Mutational analysis of a nanobody designed against a Halomonas Lrp/AsnC domain protein

The starting design was a 126-residue nanobody (VHH) modeled against an Lrp/AsnC ligand binding domain-containing protein from an unclassified Halomonas.

Target sequence: MITIFVEVRADKTHAADLEALKARFSGPEIQQCYYVTGEADFMLVLLVPSMRRFQAICDALFHENPNVKWFRTLVALDRVKTSQEALPA

Starting nanobody: QVQLVESGGGLVQAGGSLRLSCAASGRTFELHLVGWFRQAQGKEREFVATIRLFSGTTYYTNSVKGRFTISRDDATNTVYLQMNSLKPEDTAIYYCAAGTRGPTNGLDRASFYDYWGQGTQVTVSS

Folding the sequences together gives this model.
């Protein structure tokens, strides 16, 4: 399994357009989706069995999406730490 | 970081063919686009062709459509530009360019290409 981080830039950022985009990010390979600061609007965390499967997903989620201006991928080379622990108060 | 090295340029007579190569090295798995731009003497750099690395989809400027073919070899991280039926107006420095973003539109915009090669001269004599 390969972990891939995907930055997504929306073309239209009105609330209704963003909600429609969030709804499209719901496939089983999408582990997490965050609305973020910076150049991109969303950060997705995908878990895929191969780069070939990721390629197939890119068409459906990004290339064919009318509200995706661009996306960018970062492939995880190593899982240095993956924790779900809450930080102490 | 990504490094791009072009090769295959040269002098050819009109009607002839050349194949340009762009060998990519470094963090190439982050690349979404690899394409070619060209700049003739005294003119602005113009888009020629690009390929989406994940889907294999190709795009060409109108003046080269049907004559030029962009392709890739994933095993060697190399992108090729096969240039057939060359014309004197194809004379230019050809630059390989690569981008880390996958735009849905505007694949011909240089701003989507983060890395650039040194360029290779193509000269088409009449």
């Amino acid at each position: 399994m390969i972990t891939i981080f995907v930055e997504v830039r929306a073309d239209k950022t009105h609330a209704a357009d963003l909600e429609a985009l969030k709804a499209r990010f719901s496939g089983p390979e999408i582990q997490q989706c965050y609305y973020v600061t910076g150049e991109a609007d969303f950060m997705l965390v995908l878990l895929v069995p191969s780069m070939r499967r990721f390629q197939a997903i890119c068409d459906a989620l990004f290339h064919e999406n009318p509200n995706v201006k661009w996306f960018r991928t970062l492939v995880a080379l190593d899982r240095v730490k993956t924790s779900q622990e809450a930080l102490p108060a | 970081q990504v490094q791009l090295v072009e090769s295959g340029g040269g002098l050819v007579q009109a009607g002839g063919s050349l194949r340009l190569s762009c060998a990519a090295s470094g963090r190439t798995f982050e690349l979404h686009l690899v394409g070619w731009f060209r700049q003739a003497q005294g003119k602005e750099r113009e888009f020629v062709a690009t390929i989406r690395l994940f889907s294999g989809t190709t795009y060409y400027t109108n003046s080269v459509k049907g004559r030029f073919t962009i392709s890739r070899d994933d095993a060697t991280n190399t992108v090729y530009l096969q240039m057939n039926s060359l014309k004197p107006e194809d004379t230019a420095i050809y630059y390989c360019a690569a981008g880390t973003r996958g735009p849905t539109n505007g694949l011909d915009r240089a701003s989507f290409y983060d890395y650039w090669g040194q360029g290779t001269q193509v000269t088409v004599s009449s």

Residues are numbered sequentially along each chain, without an antibody numbering scheme. The nanobody's CDR3 loop lay along a target strand, with Gly102 and Thr104 making backbone-to-backbone hydrogen bonds to target Phe71 and Lys69, respectively. In the same loop, Thr100 hydrogen-bonded to target Arg72, Arg101 formed a salt bridge with target Glu39, and Phe112 rested against target Trp70. From CDR1, His32 met target Phe71 and Thr73, while Phe29 reached target Leu77. CDR2 faced a helical region, placing Arg52 against target His63 and the nanobody's Phe54 against target Met51, Phe54, Gln55 and Cys58.

All structures and effects on binding were computed, and none has been tested by experiment. Each variant was made from the best design at that point, called the template, and all mutations are in the nanobody.

1. The mutation p.Gly102Ser raised predicted affinity. Glycine had offered only its backbone hydrogen bond to target Phe71. Serine kept that bond, packed against the same residue and added a hydrogen bond to target His63, although nanobody Phe29 drew back from target Leu77. A side chain here probably filled space that glycine had left empty. This variant became the template.

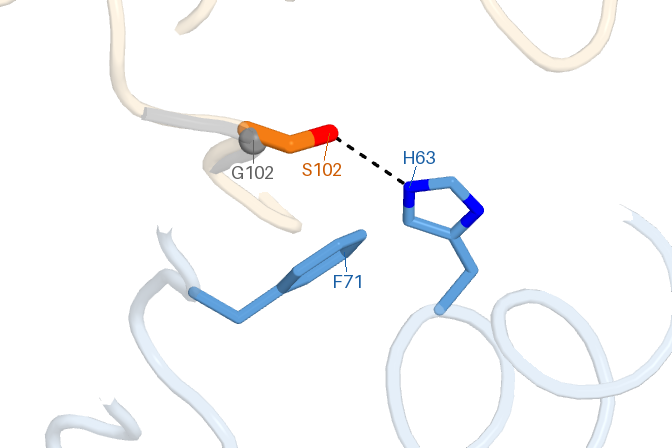
The p.Gly102Ser site, with the old residue in gray, the new side chain in orange and target His63 and Phe71 in blue. In every panel, a dashed line is a polar contact in that particular model; only those that persist from model to model count as bonds in the text.

2. With p.Thr104Val, predicted affinity stayed about the same. Valine resembles threonine in shape but has no hydroxyl, so the side-chain hydrogen bonds to the backbone of target Val68 and Lys69 disappeared. The main-chain bond survived, and packing shifted from target His63 and Val68 to Val68 and Lys69. The hydroxyl appeared dispensable, and the template was left as it was.

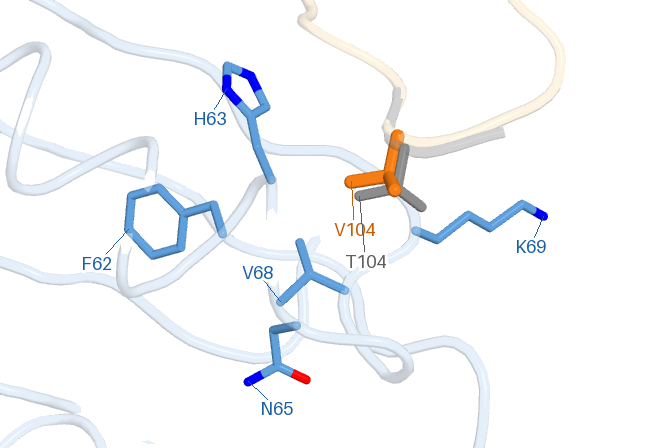
The p.Thr104Val site with target His63, Val68 and Lys69.

3. The CDR2 pair p.Phe54Tyr + p.Ser55Arg was computed to be roughly neutral. Tyrosine stayed against target Met51 and Gln55 and made a backbone hydrogen bond to the latter, but lost contact with target Phe54. Where serine had only grazed target Asp59, arginine formed a salt bridge with it and also leaned on target His63. Gains and losses may have offset each other, and neither mutation was kept.

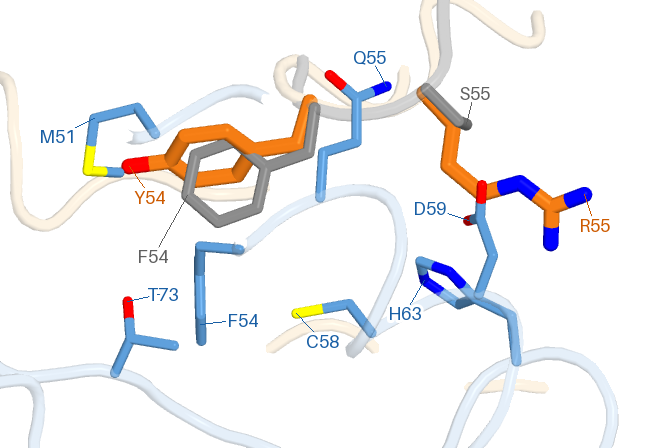
The mutations p.Phe54Tyr + p.Ser55Arg beside target Met51, Phe54, Gln55, Asp59 and His63.

4. Predicted affinity fell with p.Arg52Leu + p.Phe112Ser. In the template, Arg52 hydrogen-bonded to and lay against target His63, while Phe112 covered target Trp70. The variant could not be placed reliably on the target, so its contacts are unknown. Leucine lacks a hydrogen-bonding side chain and serine has little surface to offer a tryptophan ring, so either change could have contributed. Both were discarded.

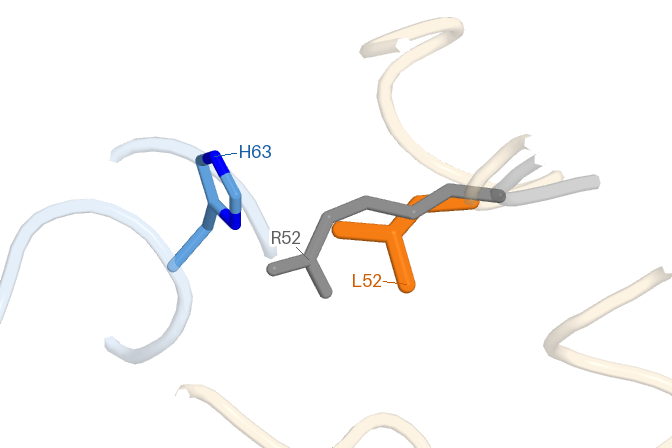
The p.Arg52Leu site next to target His63.

5. The CDR3 combination p.Ser102His + p.Thr104Asp was computed to be unfavorable and was dropped. The original residues both bonded to the target strand and contacted target His63, but the variant had no dependable binding geometry. Histidine may have crowded the site, or aspartate may have brought a negative charge near the backbone carbonyls around target Val68.

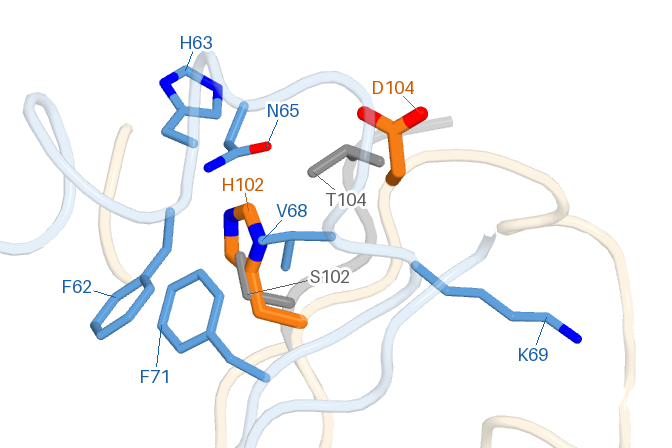
The mutations p.Ser102His + p.Thr104Asp with target His63, Val68, Lys69 and Phe71.

6. Introducing p.Arg52Asn + p.Thr104Asn made little difference to predicted affinity. The shorter Asn52 lost target His63 and found no lasting partner. Asn104 retained the main-chain bond to target Lys69, packed against target His63 and hydrogen-bonded to the backbone of target Phe62 and Val68. Elsewhere, nanobody His32 gained contact with target Arg72. Arg52 thus seemed replaceable in this setting, but the template did not change.

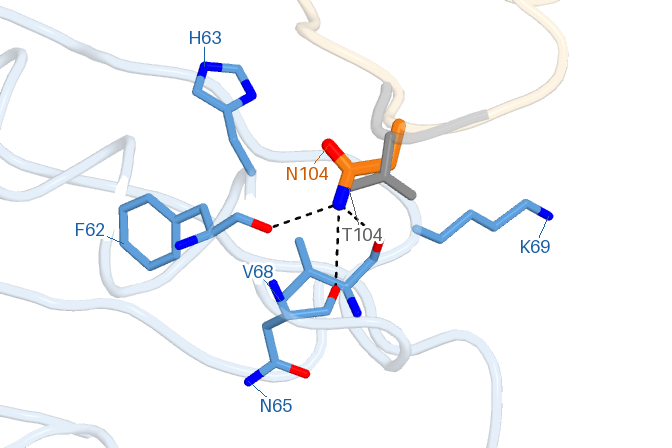
The p.Thr104Asn site among target Phe62, His63, Val68 and Lys69.

7. For p.His32Leu + p.Phe54Glu, predicted affinity fell sharply. His32 had packed against target Phe71 and Thr73 and hydrogen-bonded to the latter, and the nanobody's Phe54 had covered target Met51, Phe54 and Gln55. The modeled complex was too uncertain to show what replaced these contacts. A carboxylate on that largely nonpolar patch would plausibly be costly, as might loss of the ring at position 32. The variant was set aside.

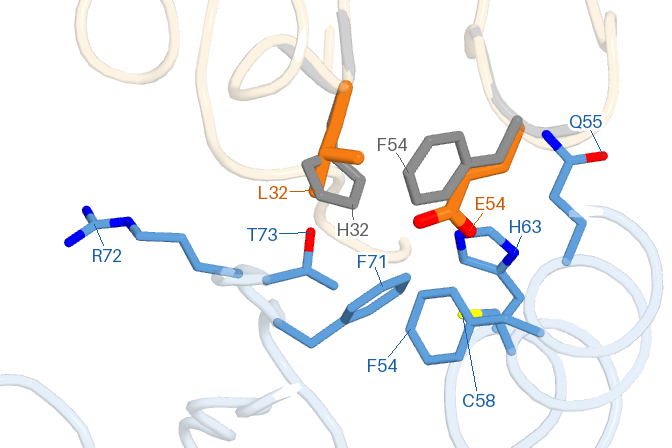
The p.His32Leu + p.Phe54Glu variant laid onto the template's pose, with target Phe54, Gln55, Phe71 and Thr73.

8. The pair p.Phe29Leu + p.Ser102Pro was computed to be strongly unfavorable and was not retained. Phe29 had only brushed target Leu77, whereas Ser102 paired its backbone with that of target Phe71. Proline lacks an amide hydrogen and restricts the main chain, so disruption of this pairing is a reasonable suspicion. However, no trustworthy pose emerged, and neither mutation was examined alone.

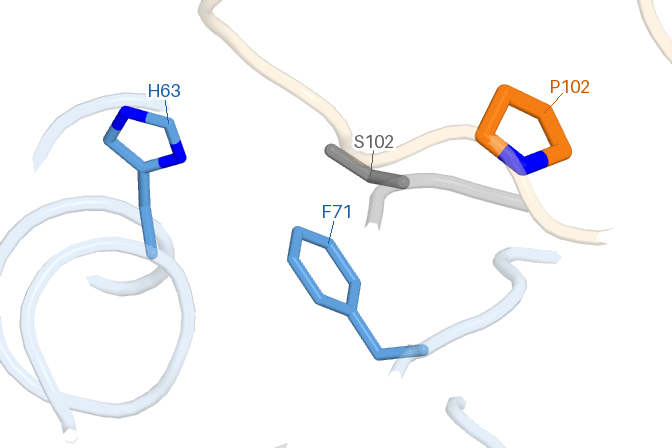
The p.Ser102Pro site with target His63 and Phe71.

9. On its own, p.Thr100Ser left predicted affinity essentially unchanged. Threonine had both hydrogen-bonded to and packed against target Arg72, while serine made only glancing contact with target Phe71 and Arg72. The threonine's interactions therefore seemed to contribute little. With no gain from the exchange, Thr100 stayed in the template.

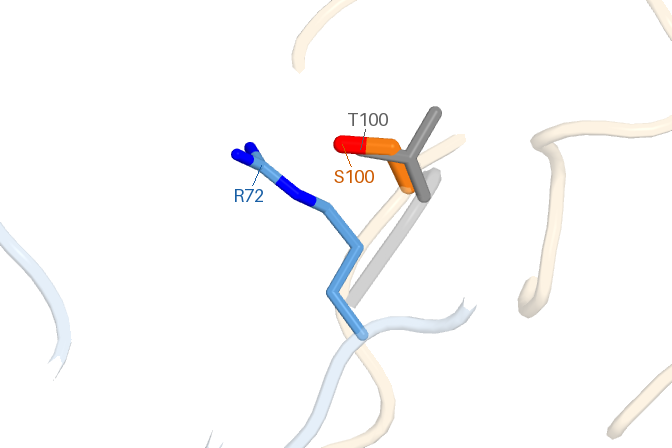
The p.Thr100Ser site beside target Arg72.

10. The single mutation p.Ser102Ile was computed to be about neutral. Isoleucine gave up the hydrogen bond to target His63 but preserved the backbone bond and packing with target Phe71. This suggested that serine's advantage over glycine owed more to packing than to its hydroxyl, although extra nonpolar surface might have compensated for the lost bond. Ser102 was retained.

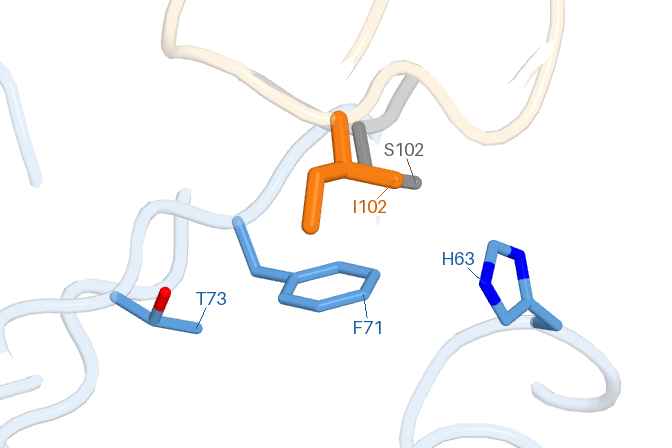
The p.Ser102Ile site with target His63, Phe71 and Thr73.

11. When p.Ser102Ile + p.Thr104Ser were made together, predicted affinity fell. Both positions had held CDR3 to the target strand, and the variant's placement was unreliable. Since Ile102 alone had been tolerated, the result pointed to Ser104 or to the combination. Serine keeps a hydroxyl but is smaller than threonine, valine or asparagine, and it may have packed too sparsely near target His63 and Val68. The template stood.

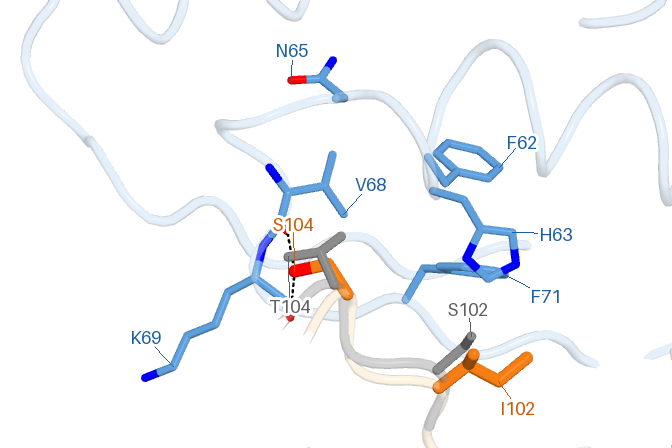
The mutations p.Ser102Ile + p.Thr104Ser near target His63, Val68, Lys69 and Phe71.

12. The double substitution p.Arg52Met + p.Arg101Met was computed to be unfavorable and was discarded. Methionine keeps much of arginine's aliphatic reach, but could reproduce neither the hydrogen bond from Arg52 to target His63 nor the salt bridge from Arg101 to target Glu39. Losing these polar interactions together may have mattered, though without a credible model of the complex the cause remained open.

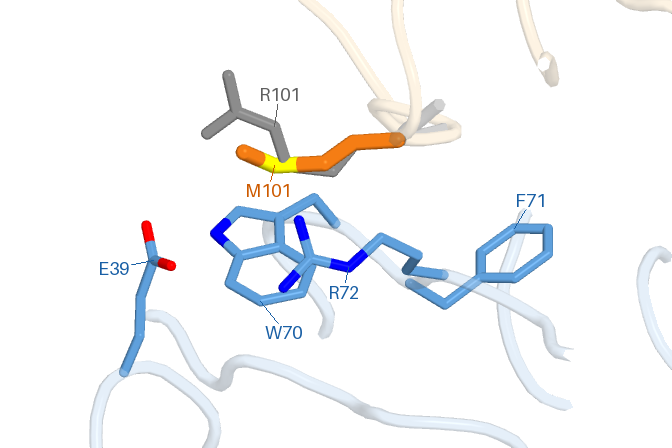
The p.Arg101Met site with target Glu39, Trp70 and Arg72.

13. With p.Thr104Pro + p.Asn105Arg, predicted affinity fell, and the pair was not carried forward. Thr104 had bonded to the backbone of target Val68 and Lys69, whereas Asn105 had no consistent partner. The new contacts could not be established. Proline may have distorted the main chain where it met the target strand, but this variant could not separate its effect from that of the arginine.

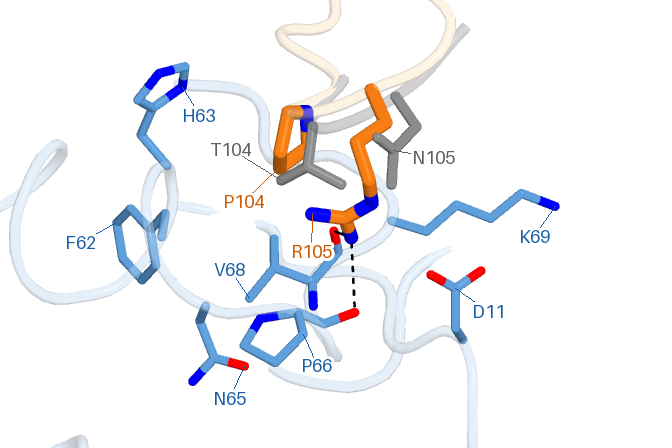
The mutations p.Thr104Pro + p.Asn105Arg with target Asp11, Pro66, Val68 and Lys69.

14. The variant p.Arg101Gly + p.Ser102Phe showed a large fall in predicted affinity and was rejected. Glycine removed the side chain that had paired with target Glu39 and lain across target Trp70 and Arg72. Phenylalanine introduced a bulky ring where serine had fitted beside target His63 and Phe71. Lost packing, a looser loop and crowding were all possible causes, since no well-defined pose was obtained.

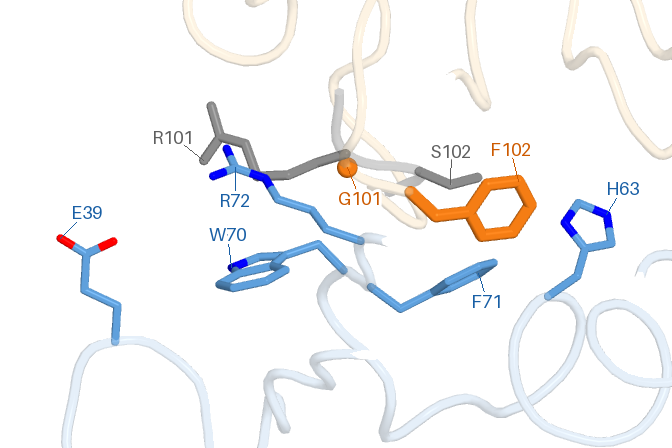
The mutations p.Arg101Gly + p.Ser102Phe with target Glu39, His63, Trp70, Phe71 and Arg72.

15. Predicted affinity held roughly steady with p.Phe54Tyr + p.Arg101Tyr. On the helical patch, Tyr54 retained packing only with target Gln55. Tyr101 lost the salt bridge to target Glu39 but still covered target Trp70 and Arg72, without placing a positive charge beside the latter. Elsewhere, nanobody Arg27 met target Leu77, Thr100 made a backbone bond with target Thr73, and Asp114 formed a salt bridge with target Arg72, while Thr104 ceased to pack against target Val68. These changes apparently balanced, and the template was kept.

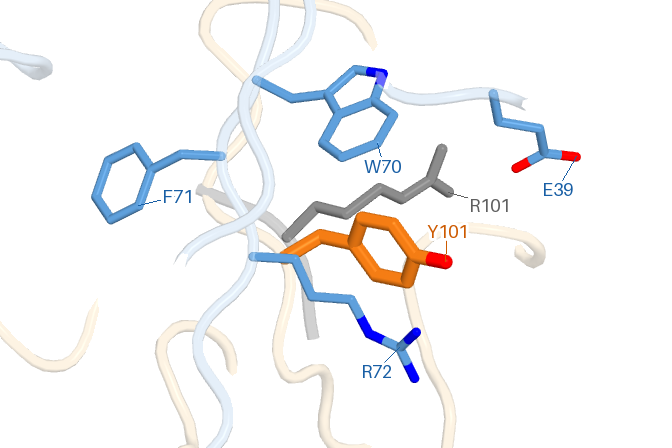
The p.Arg101Tyr site with target Glu39, Trp70 and Arg72.

16. The combination p.Phe54Met + p.Asn105Arg was computed to be favorable. Methionine maintained contact with target Phe54 and Gln55, though not with target Met51. Arg105, replacing an unengaged asparagine, formed a salt bridge with target Asp11 and hydrogen-bonded to the backbone of target Pro66 and Val68. These added bonds offer a plausible explanation, but the contribution of each mutation was not isolated. Both joined Ser102 in the new template.

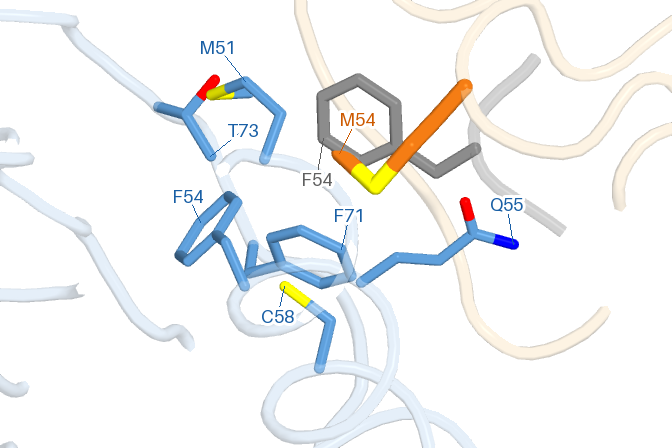
The p.Phe54Met site facing target Met51, Phe54, Gln55 and Cys58.

17. With p.His32Tyr + p.Thr104Val, predicted affinity rose markedly. Tyrosine packed against target Thr73 without histidine's hydrogen bond. Valine likewise gave up side-chain hydrogen bonds, but kept its main-chain bond and added target Lys69 to its packing against target His63 and Val68. Val104 had been neutral in variant 2, which hints at a role for Tyr32, although the template had since changed. The contacts alone did not explain so large a gain. Both mutations were kept.

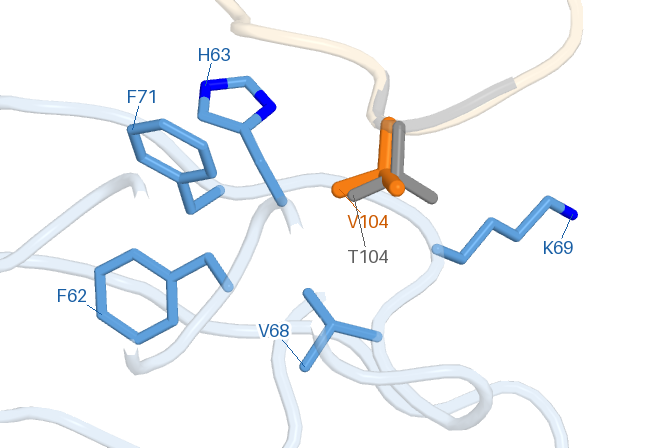
The p.Thr104Val site with target Phe62, His63, Val68, Lys69 and Phe71.

The best design overall was variant 17, carrying p.His32Tyr + p.Phe54Met + p.Gly102Ser + p.Thr104Val + p.Asn105Arg. Its predicted affinity was far above that of the starting nanobody, and its interface was modeled with confidence.

Final nanobody: QVQLVESGGGLVQAGGSLRLSCAASGRTFELYLVGWFRQAQGKEREFVATIRLMSGTTYYTNSVKGRFTISRDDATNTVYLQMNSLKPEDTAIYYCAAGTRSPVRGLDRASFYDYWGQGTQVTVSS

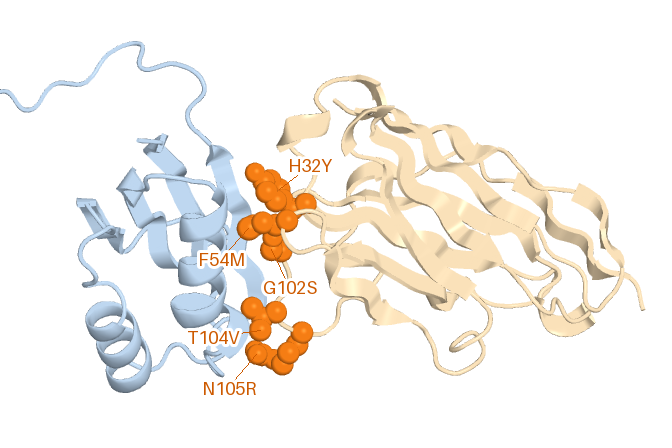
The whole final complex, with the target in pale blue, the nanobody in pale orange and the side chains that differ from the start as orange spheres.

Taken together, the predictions favored a binder whose CDR3 backbone pairs with target Phe71 and Lys69 through positions 102 and 104. Modest side chains that pack against the target suited both sites: serine or isoleucine at 102, and valine, threonine or asparagine at 104. Around this core, the models favored arginine at 105 reaching target Asp11, and a large residue at 101, arginine or tyrosine, across target Trp70 and Arg72. The best design also placed Tyr32 against target Thr73, Met54 on the helical patch, Arg52 against target His63 and Phe112 on target Trp70. Side-chain hydrogen bonds from positions 32, 100, 102 and 104 appeared dispensable.

The predictions disfavored variants with proline at 102 or 104, an aromatic ring at 102, or aspartate or serine at 104. They also went against the pairs Leu32 with Glu54, Leu52 with Ser112, Met52 with Met101, and Gly101 with Phe102. Every unfavorable variant carried two mutations, so these cautions apply most firmly to the combinations examined.